Researcher: The target is Lsr2 protein from Actinomycetes: MIVQLSADSAHVAEPDDCARLHVTTSLPADAVDGALRGAGIGRLDAEDALLDLEVLRTRARAGAREPDWDEKWTKMIDYARSKGWVTPDDGAVRAHVEYGADR

The starting binder is a nanobody: EVQLLESGGGEVQPGGSLRLSCAASGSTFSLYDSSWYRQAPGKQREWVSTITNNGNTEYAESVKGRFTISRDNAKNTLYLQMSSLRAEDTAVYYCARERPDGYNEDGALAYWGQGTLVTVKP

Folding the sequences together gives this model.
Amino acid sequence: MIVQLSADSAHVAEPDDCARLHVTTSLPADAVDGALRGAGIGRLDAEDALLDLEVLRTRARAGAREPDWDEKWTKMIDYARSKGWVTPDDGAVRAHVEYGADR
Amino acid sequence: EVQLLESGGGEVQPGGSLRLSCAASGSTFSLYDSSWYRQAPGKQREWVSTITNNGNTEYAESVKGRFTISRDNAKNTLYLQMSSLRAEDTAVYYCARERPDGYNEDGALAYWGQGTLVTVKP
Repeated sequence: MIVQLSADSAHVAEPDDCARLHVTTSLPADAVDGALRGAGIGRLDAEDALLDLEVLRTRARAGAREPDWDEKWTKMIDYARSKGWVTPDDGAVRAHVEYGADR
Repeated sequence: EVQLLESGGGEVQPGGSLRLSCAASGSTFSLYDSSWYRQAPGKQREWVSTITNNGNTEYAESVKGRFTISRDNAKNTLYLQMSSLRAEDTAVYYCARERPDGYNEDGALAYWGQGTLVTVKP
């Protein structure tokens, strides 16, 4: 799934693809933290996005079509947890930010 | 932006030793798994060694007992200590650090360095 970040919104594209998770944006790097917070989906920590897990799940689930999506979501987050990419409070998950990709 | 820069390559006699370094800027090694790969002329890139974010190490069979991967988090630097070098170790050596965008065991994506050449003379 892809979080498409603009200055004032975040859209979850490809929510059925639980093998990938990253943020795409045409924003400059110094605008990304404010945009993530303003969209209510997360914040920036160094080069990575910290995406709020409850918010991400809700927005992705709304667009998901696969009948096994909840199982695929759980496997994706379990993998991220095993890598140390989930915050200790299980509140957020790390995702790469891809610059220069616009929509 | 994350950048990786390898150094320490050069020419060495068989049985010799080299220490490769990979300095990171714009991020750290400590949160992520990091690896060395190598590519000999006309061959596919091959995995050499990995150090996990927890400090566990793994090695390709061809280098076990001769190569040691390590990390210095204070210097933000990955190392490969190579000893008992052989002609078949001649390659461009690359460091790689995983990115958090491949969310399964099959799809690891990485930042890559530009490579450093190691030549073991015949």

Modeller: All structures and binding effects here are computed estimates, untested by experiment.

Researcher: What comes of changing the binder's Y to W at position 32 and R to N at position 99?

Modeller: Binder Y32 hydrogen-bonds to target D48 and rests against target W85, while binder R99 lies against target H96. Predicted binding is greatly reduced. The mutant has no reliable placement, so its contacts cannot tell us which mutation is responsible.

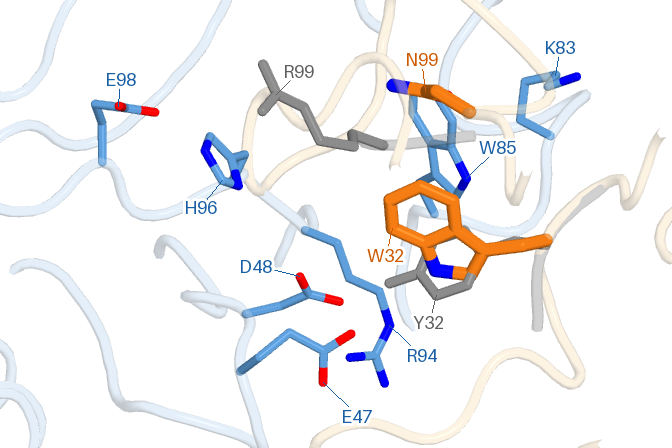
Y to W at position 32 and R to N at position 99, overlaid on the parent's pose near target D48, W85 and H96, with old side chains gray, new ones orange and target residues blue. These views use one predicted model apiece and draw its polar contacts as dashes; the discussion ignores those that don't recur across predictions.

Researcher: And E to W at position 98 with R to Y at position 99?

Modeller: In the binder's CDR3, E98 forms a salt bridge with target K83 and touches target W85, and R99 meets target H96. This mutant is expected to be a much weaker binder. Its pose is uncertain, though losing the charge that pairs with the lysine plausibly contributes.

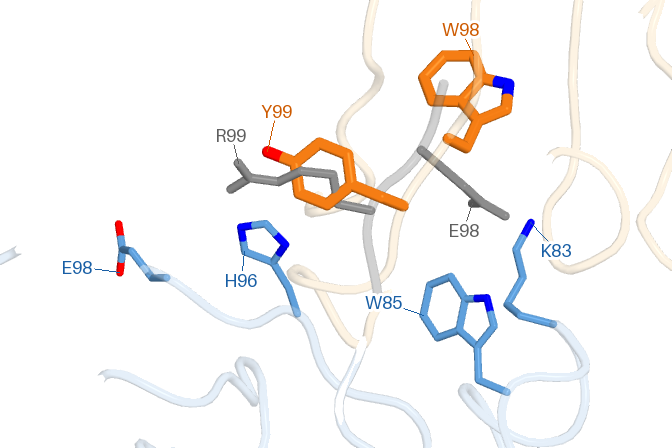
E to W at position 98 and R to Y at position 99, near target K83, W85 and H96.

Researcher: What about G to H at position 26 and E to S at position 98?

Modeller: Binder G26, in CDR1, only grazes target E47, while binder E98 pairs with target K83. The combination is predicted to weaken binding. No dependable pose emerges, but serine also lacks the charge for that salt bridge.

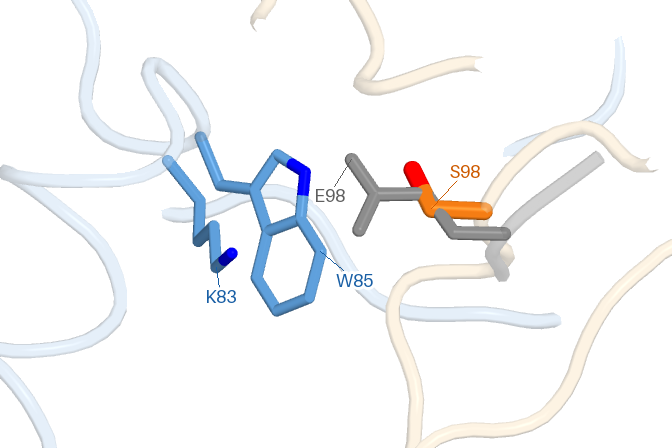
E to S at position 98, beside target K83 and W85.

Researcher: How do Y to F at position 103 and N to S at position 104 fare?

Modeller: Binder Y103, in CDR3, sits among target R20, L21, M76, A80, W85 and V93. It hydrogen-bonds to the backbone of target R94 and, through its own backbone, to that of target A19. Binder N104 skims target A19 and Y79. Predicted binding is improved, and this mutant becomes the parent sequence. F103 keeps everything except the bond to R94, and S104 settles against A19. The largely hydrophobic pocket may prefer a ring without a hydroxyl, which is costly to strip of water, although the serine could also contribute.

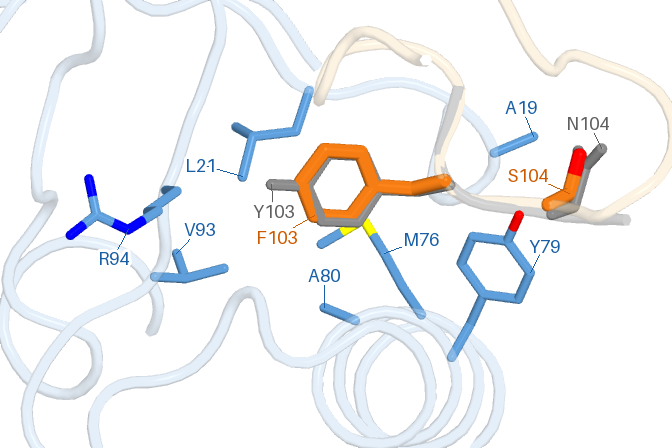
Y to F at position 103 and N to S at position 104, among target A19, L21, M76 and R94.

Researcher: What happens with Y to L at position 32 and E to D at position 105?

Modeller: Binder Y32 contacts target D48 and W85, and binder E105 leans on target Y79. The modelled interface deteriorates sharply, leaving no trustworthy pose. Leucine cannot supply tyrosine's hydrogen bond and aspartate has less reach than glutamate, so either could matter.

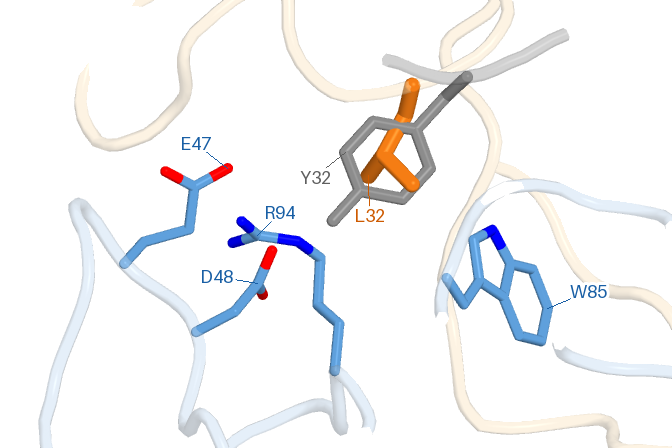
Y to L at position 32, near target D48 and W85.

Researcher: And S to T at position 34 with L to Y at position 109?

Modeller: Neither binder residue, in CDR1 and CDR3 respectively, has a steady target contact. The pair is computed to be favorable, and both join the parent sequence. Binder Y109 now lies against target R20 and hydrogen-bonds to it, while T34 still makes no lasting contact. A polar aromatic ring suits arginine and may explain the gain, but an indirect effect of threonine remains possible.

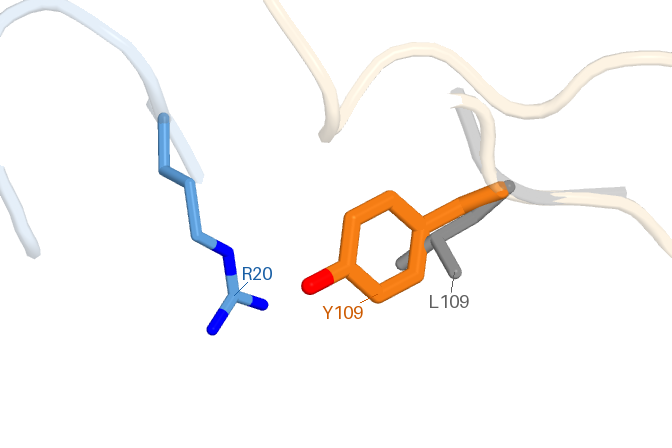
L to Y at position 109, beside target R20.

Researcher: What about T to R at position 28 and F to W at position 103?

Modeller: Binder T28, in CDR1, touches and hydrogen-bonds to target E47, and F103 fills the pocket. Predicted binding is greatly reduced. R28 forms a salt bridge with target D45 but approaches the positive target R94. W103 loses the backbone bond and touches only target A19, M76 and Y79, suggesting it is too bulky for the pocket. Other contacts go too, including binder D101's salt bridge with target R20.

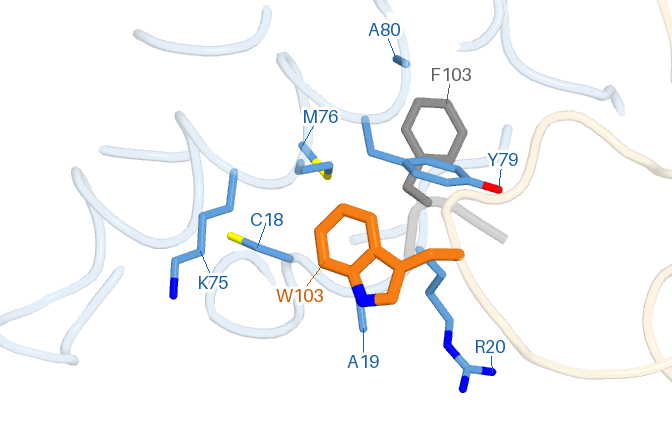
F to W at position 103, near target A19, M76 and Y79.

Researcher: Suppose we take L to K at position 31 and E to F at position 105?

Modeller: Binder L31, in CDR1, rests on target R94, and binder E105 on target Y79. A much weaker binder is expected. The mutant cannot be placed with confidence, so repulsion between lysine and the target arginine is only a possibility.

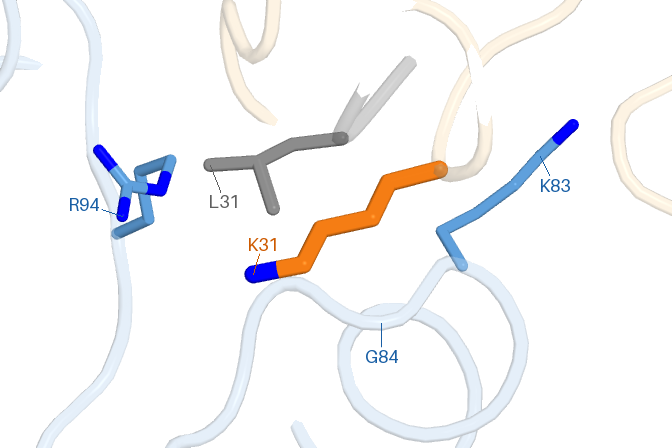
L to K at position 31, near target K83, G84 and R94.

Researcher: And D to Q at position 33 with F to Y at position 103?

Modeller: Binder D33, in CDR1, makes a second salt bridge to target K83, while F103 occupies the pocket. These mutations are computed to be strongly unfavorable. The pose is unresolved, but removing the acid may add to any cost of restoring the hydroxyl.

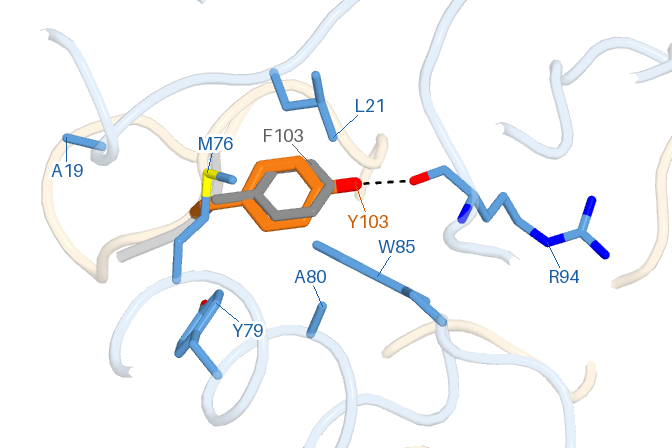
F to Y at position 103, among target L21, M76, W85 and R94.

Researcher: What if F to Y at position 103 comes with Y to R at position 109?

Modeller: Both binder residues touch target R20, F103 from within the pocket and Y109 with a hydrogen bond. The modelled interface deteriorates markedly. Y103 keeps the pocket contacts and regains its bond to the backbone of target R94, but R109 puts a positive charge beside R20, and binder D101 loses its salt bridge there. Repulsion probably contributes.

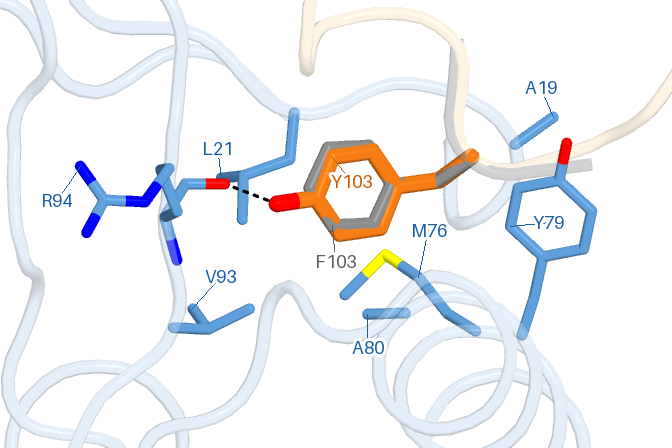
F to Y at position 103, with target L21, M76, V93 and R94.

Researcher: How about E to A at position 105 and Y to Q at position 111?

Modeller: In CDR3, binder E105 contacts target Y79, and binder Y111 touches and hydrogen-bonds to target H96. The pair is predicted to weaken binding greatly. Smaller side chains may give up both contacts, though there is no reliable pose to confirm that.

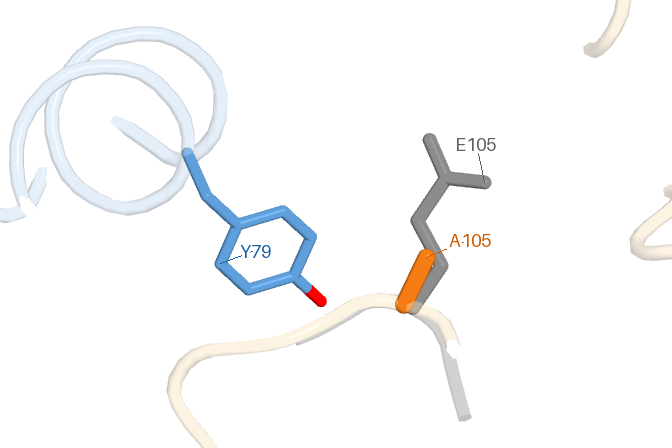
E to A at position 105, beside target Y79.

Researcher: And E to R at position 98 with E to K at position 105?

Modeller: Binder E98 meets target K83 and W85, and binder E105 meets target Y79. Predicted binding is severely reduced. R98 still touches W85 and hydrogen-bonds to Y79, but faces K83 with a like charge, while K105 hardly reaches Y79. Contacts in CDR1 also rearrange. Turning a salt bridge into repulsion is a likely part of the cost.

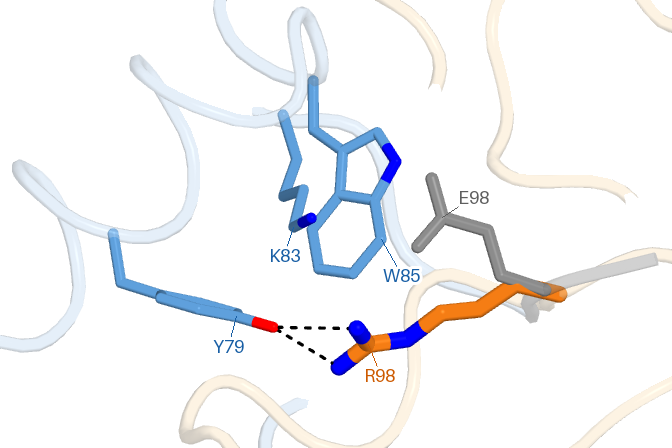
E to R at position 98, near target Y79, K83 and W85.

Researcher: What do F to Y at position 103 and S to T at position 104 do?

Modeller: Binder F103 sits in the pocket, with S104 against target A19. The mutant is expected to be a weaker binder. Both new residues retain those contacts, and Y103 adds its bond to the backbone of target R94, so the contacts do not explain the decline. It fits a preference for phenylalanine, though threonine's effect is not separated.

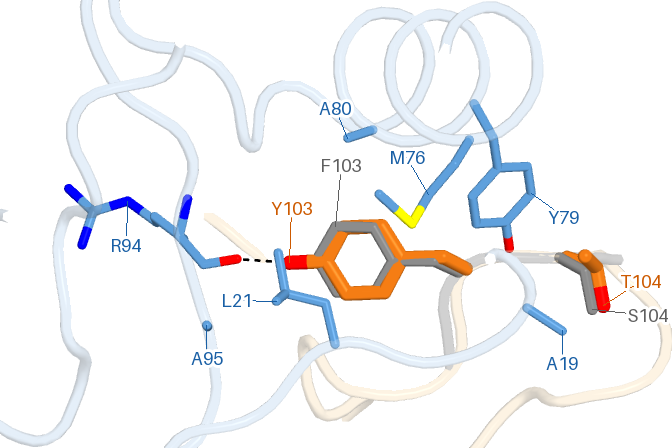
F to Y at position 103 and S to T at position 104, near target A19, M76 and R94.

Researcher: What about A to I at position 108 and A to L at position 110?

Modeller: Neither of these binder CDR3 alanines touches the target consistently. The mutations are predicted to strengthen binding, and both enter the parent sequence. The new residues make no steady target contact either, and binder P100 loses its packing against target H96, so the contacts offer no explanation. Larger hydrophobic side chains might support the loop's shape.

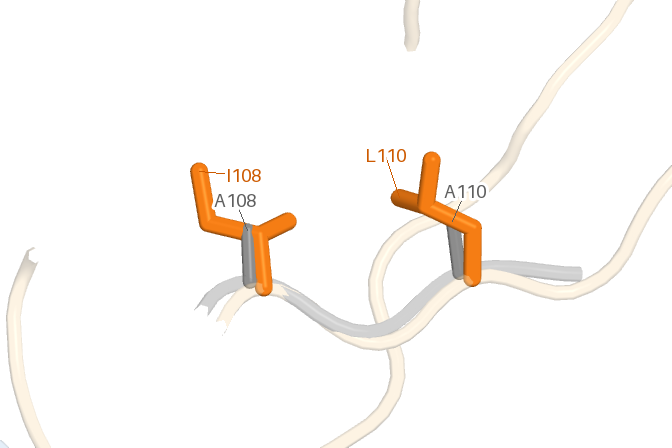
A to I at position 108 and A to L at position 110, with no target residue near enough to draw.

Researcher: And T to S at position 28 with S to G at position 104?

Modeller: Binder T28 touches and hydrogen-bonds to target E47, and S104 rests on target A19. Predicted binding is essentially unchanged, so the parent sequence stays. S28 keeps the hydrogen bond, while G104 only brushes target A19 and Y79. Binder N53, in CDR2, loses its bond to the backbone of target K83, and binder E105 its packing on Y79, suggesting some peripheral contacts are dispensable.

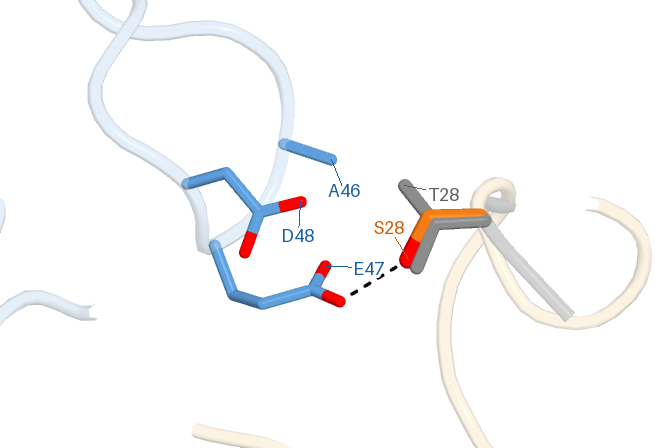
T to S at position 28, near target A46, E47 and D48.

Researcher: What follows from F to P at position 103 and Y to L at position 109?

Modeller: Binder F103 fills the pocket, and Y109 lies against target R20. The result is computed to be highly unfavorable. P103 touches only target M76 and Y79, and L109 scarcely meets R20. Proline has neither an aromatic ring nor a backbone NH, which may explain the lost packing and the lost bond to target A19.

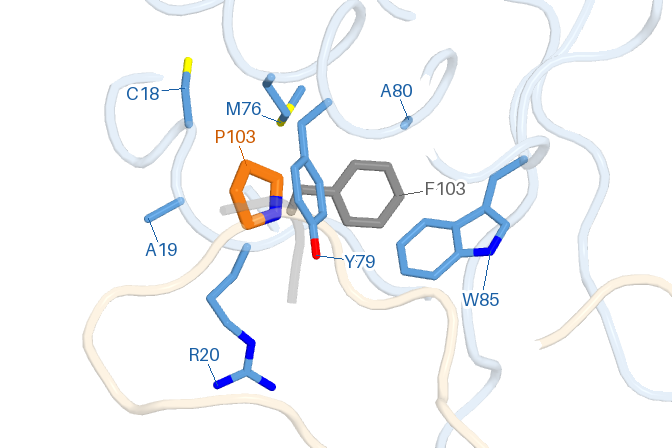
F to P at position 103, near target A19, R20, M76 and Y79.

Researcher: How about P to W at position 100 and D to N at position 101?

Modeller: Binder P100 nestles against target W85, R94 and A95. Binder D101 pairs with target R20 and touches target H22 and H96. Their backbones hydrogen-bond to those of target H96 and L21, respectively. The modelled interface deteriorates severely, with no credible pose. Tryptophan might distort this closely fitted stretch of CDR3, and asparagine lacks the charge for the salt bridge.

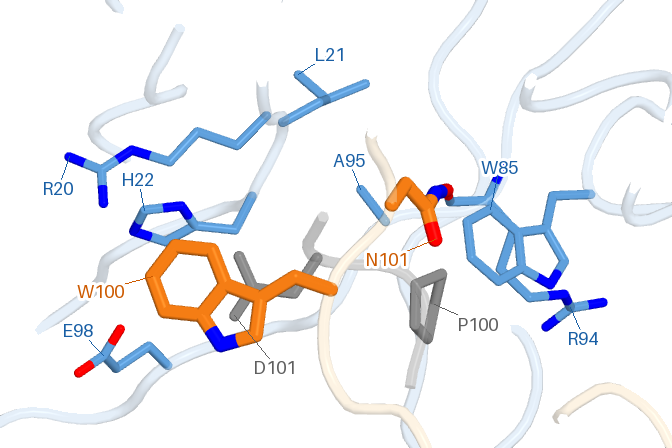
P to W at position 100 and D to N at position 101, among target R20, H22, W85 and A95.

Researcher: And L to R at position 31 with F to Y at position 103?

Modeller: Binder L31 lies along target R94, and F103 is in the pocket. A far weaker binder is expected. R31 still touches R94 but brings like charges together, and binder T28 loses hold of target E47. Y103 makes its usual contacts, so repulsion plausibly adds to any penalty from the hydroxyl.

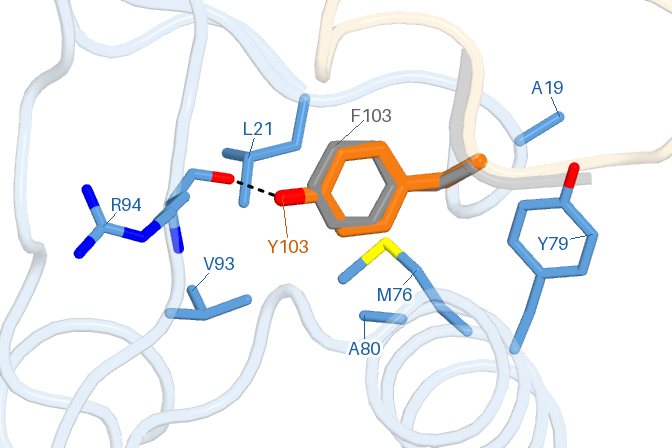
F to Y at position 103, among target L21, A80, V93 and R94.

Researcher: What about T to S at position 28 with F to P at position 103?

Modeller: Binder T28 hydrogen-bonds to target E47, while F103 holds the pocket and the backbone of target A19. Predicted binding is reduced. S28 makes only glancing contacts around E47, and P103 again reaches just target M76 and Y79. Since serine was tolerated in another pairing, proline is the likelier cause.

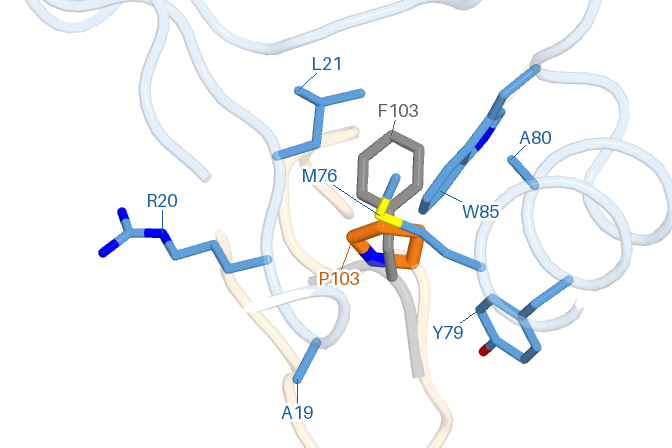
F to P at position 103, with target L21, M76, Y79 and W85.

Researcher: Which design comes out best overall?

Modeller: The parent sequence now carries T34, F103, S104, I108, Y109 and L110, and its modelled interface is confident. It is expected to be a much stronger binder than the starting design: EVQLLESGGGEVQPGGSLRLSCAASGSTFSLYDTSWYRQAPGKQREWVSTITNNGNTEYAESVKGRFTISRDNAKNTLYLQMSSLRAEDTAVYYCARERPDGFSEDGIYLYWGQGTLVTVKP

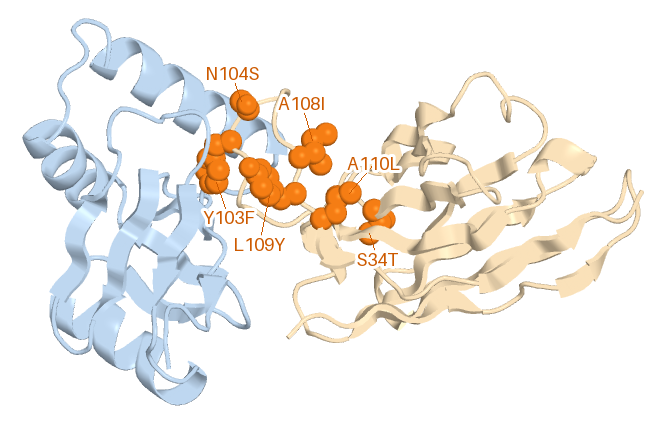
The final complex, with the target pale blue, the binder pale orange and side chains that differ from the start as orange spheres.

Researcher: So what does this target want from a binder?

Modeller: The predictions favor a CDR3 that places phenylalanine at position 103 in the pocket lined by target L21, M76, A80, W85 and V93, with binder P100 and D101 bonding backbone to backbone with the target. They favor acids at binder positions 33 and 98 for target K83, and at 101 for target R20.

Around that core, they favor binder tyrosines at 32, 109 and 111, facing target D48, R20 and H96 respectively, leucine at 31 against target R94, and a small hydroxyl side chain at 28 for target E47. Larger hydrophobic residues at binder 108 and 110 are favored together, for unclear reasons, and every mutant replacing binder E105 fares poorly.

The changes to avoid are positive charges near target R20, K83 or R94, loss of the salt-bridging acids, and tryptophan, proline or probably tyrosine at binder position 103. Because the mutations all come in pairs, each single-position preference is an inference from the predictions.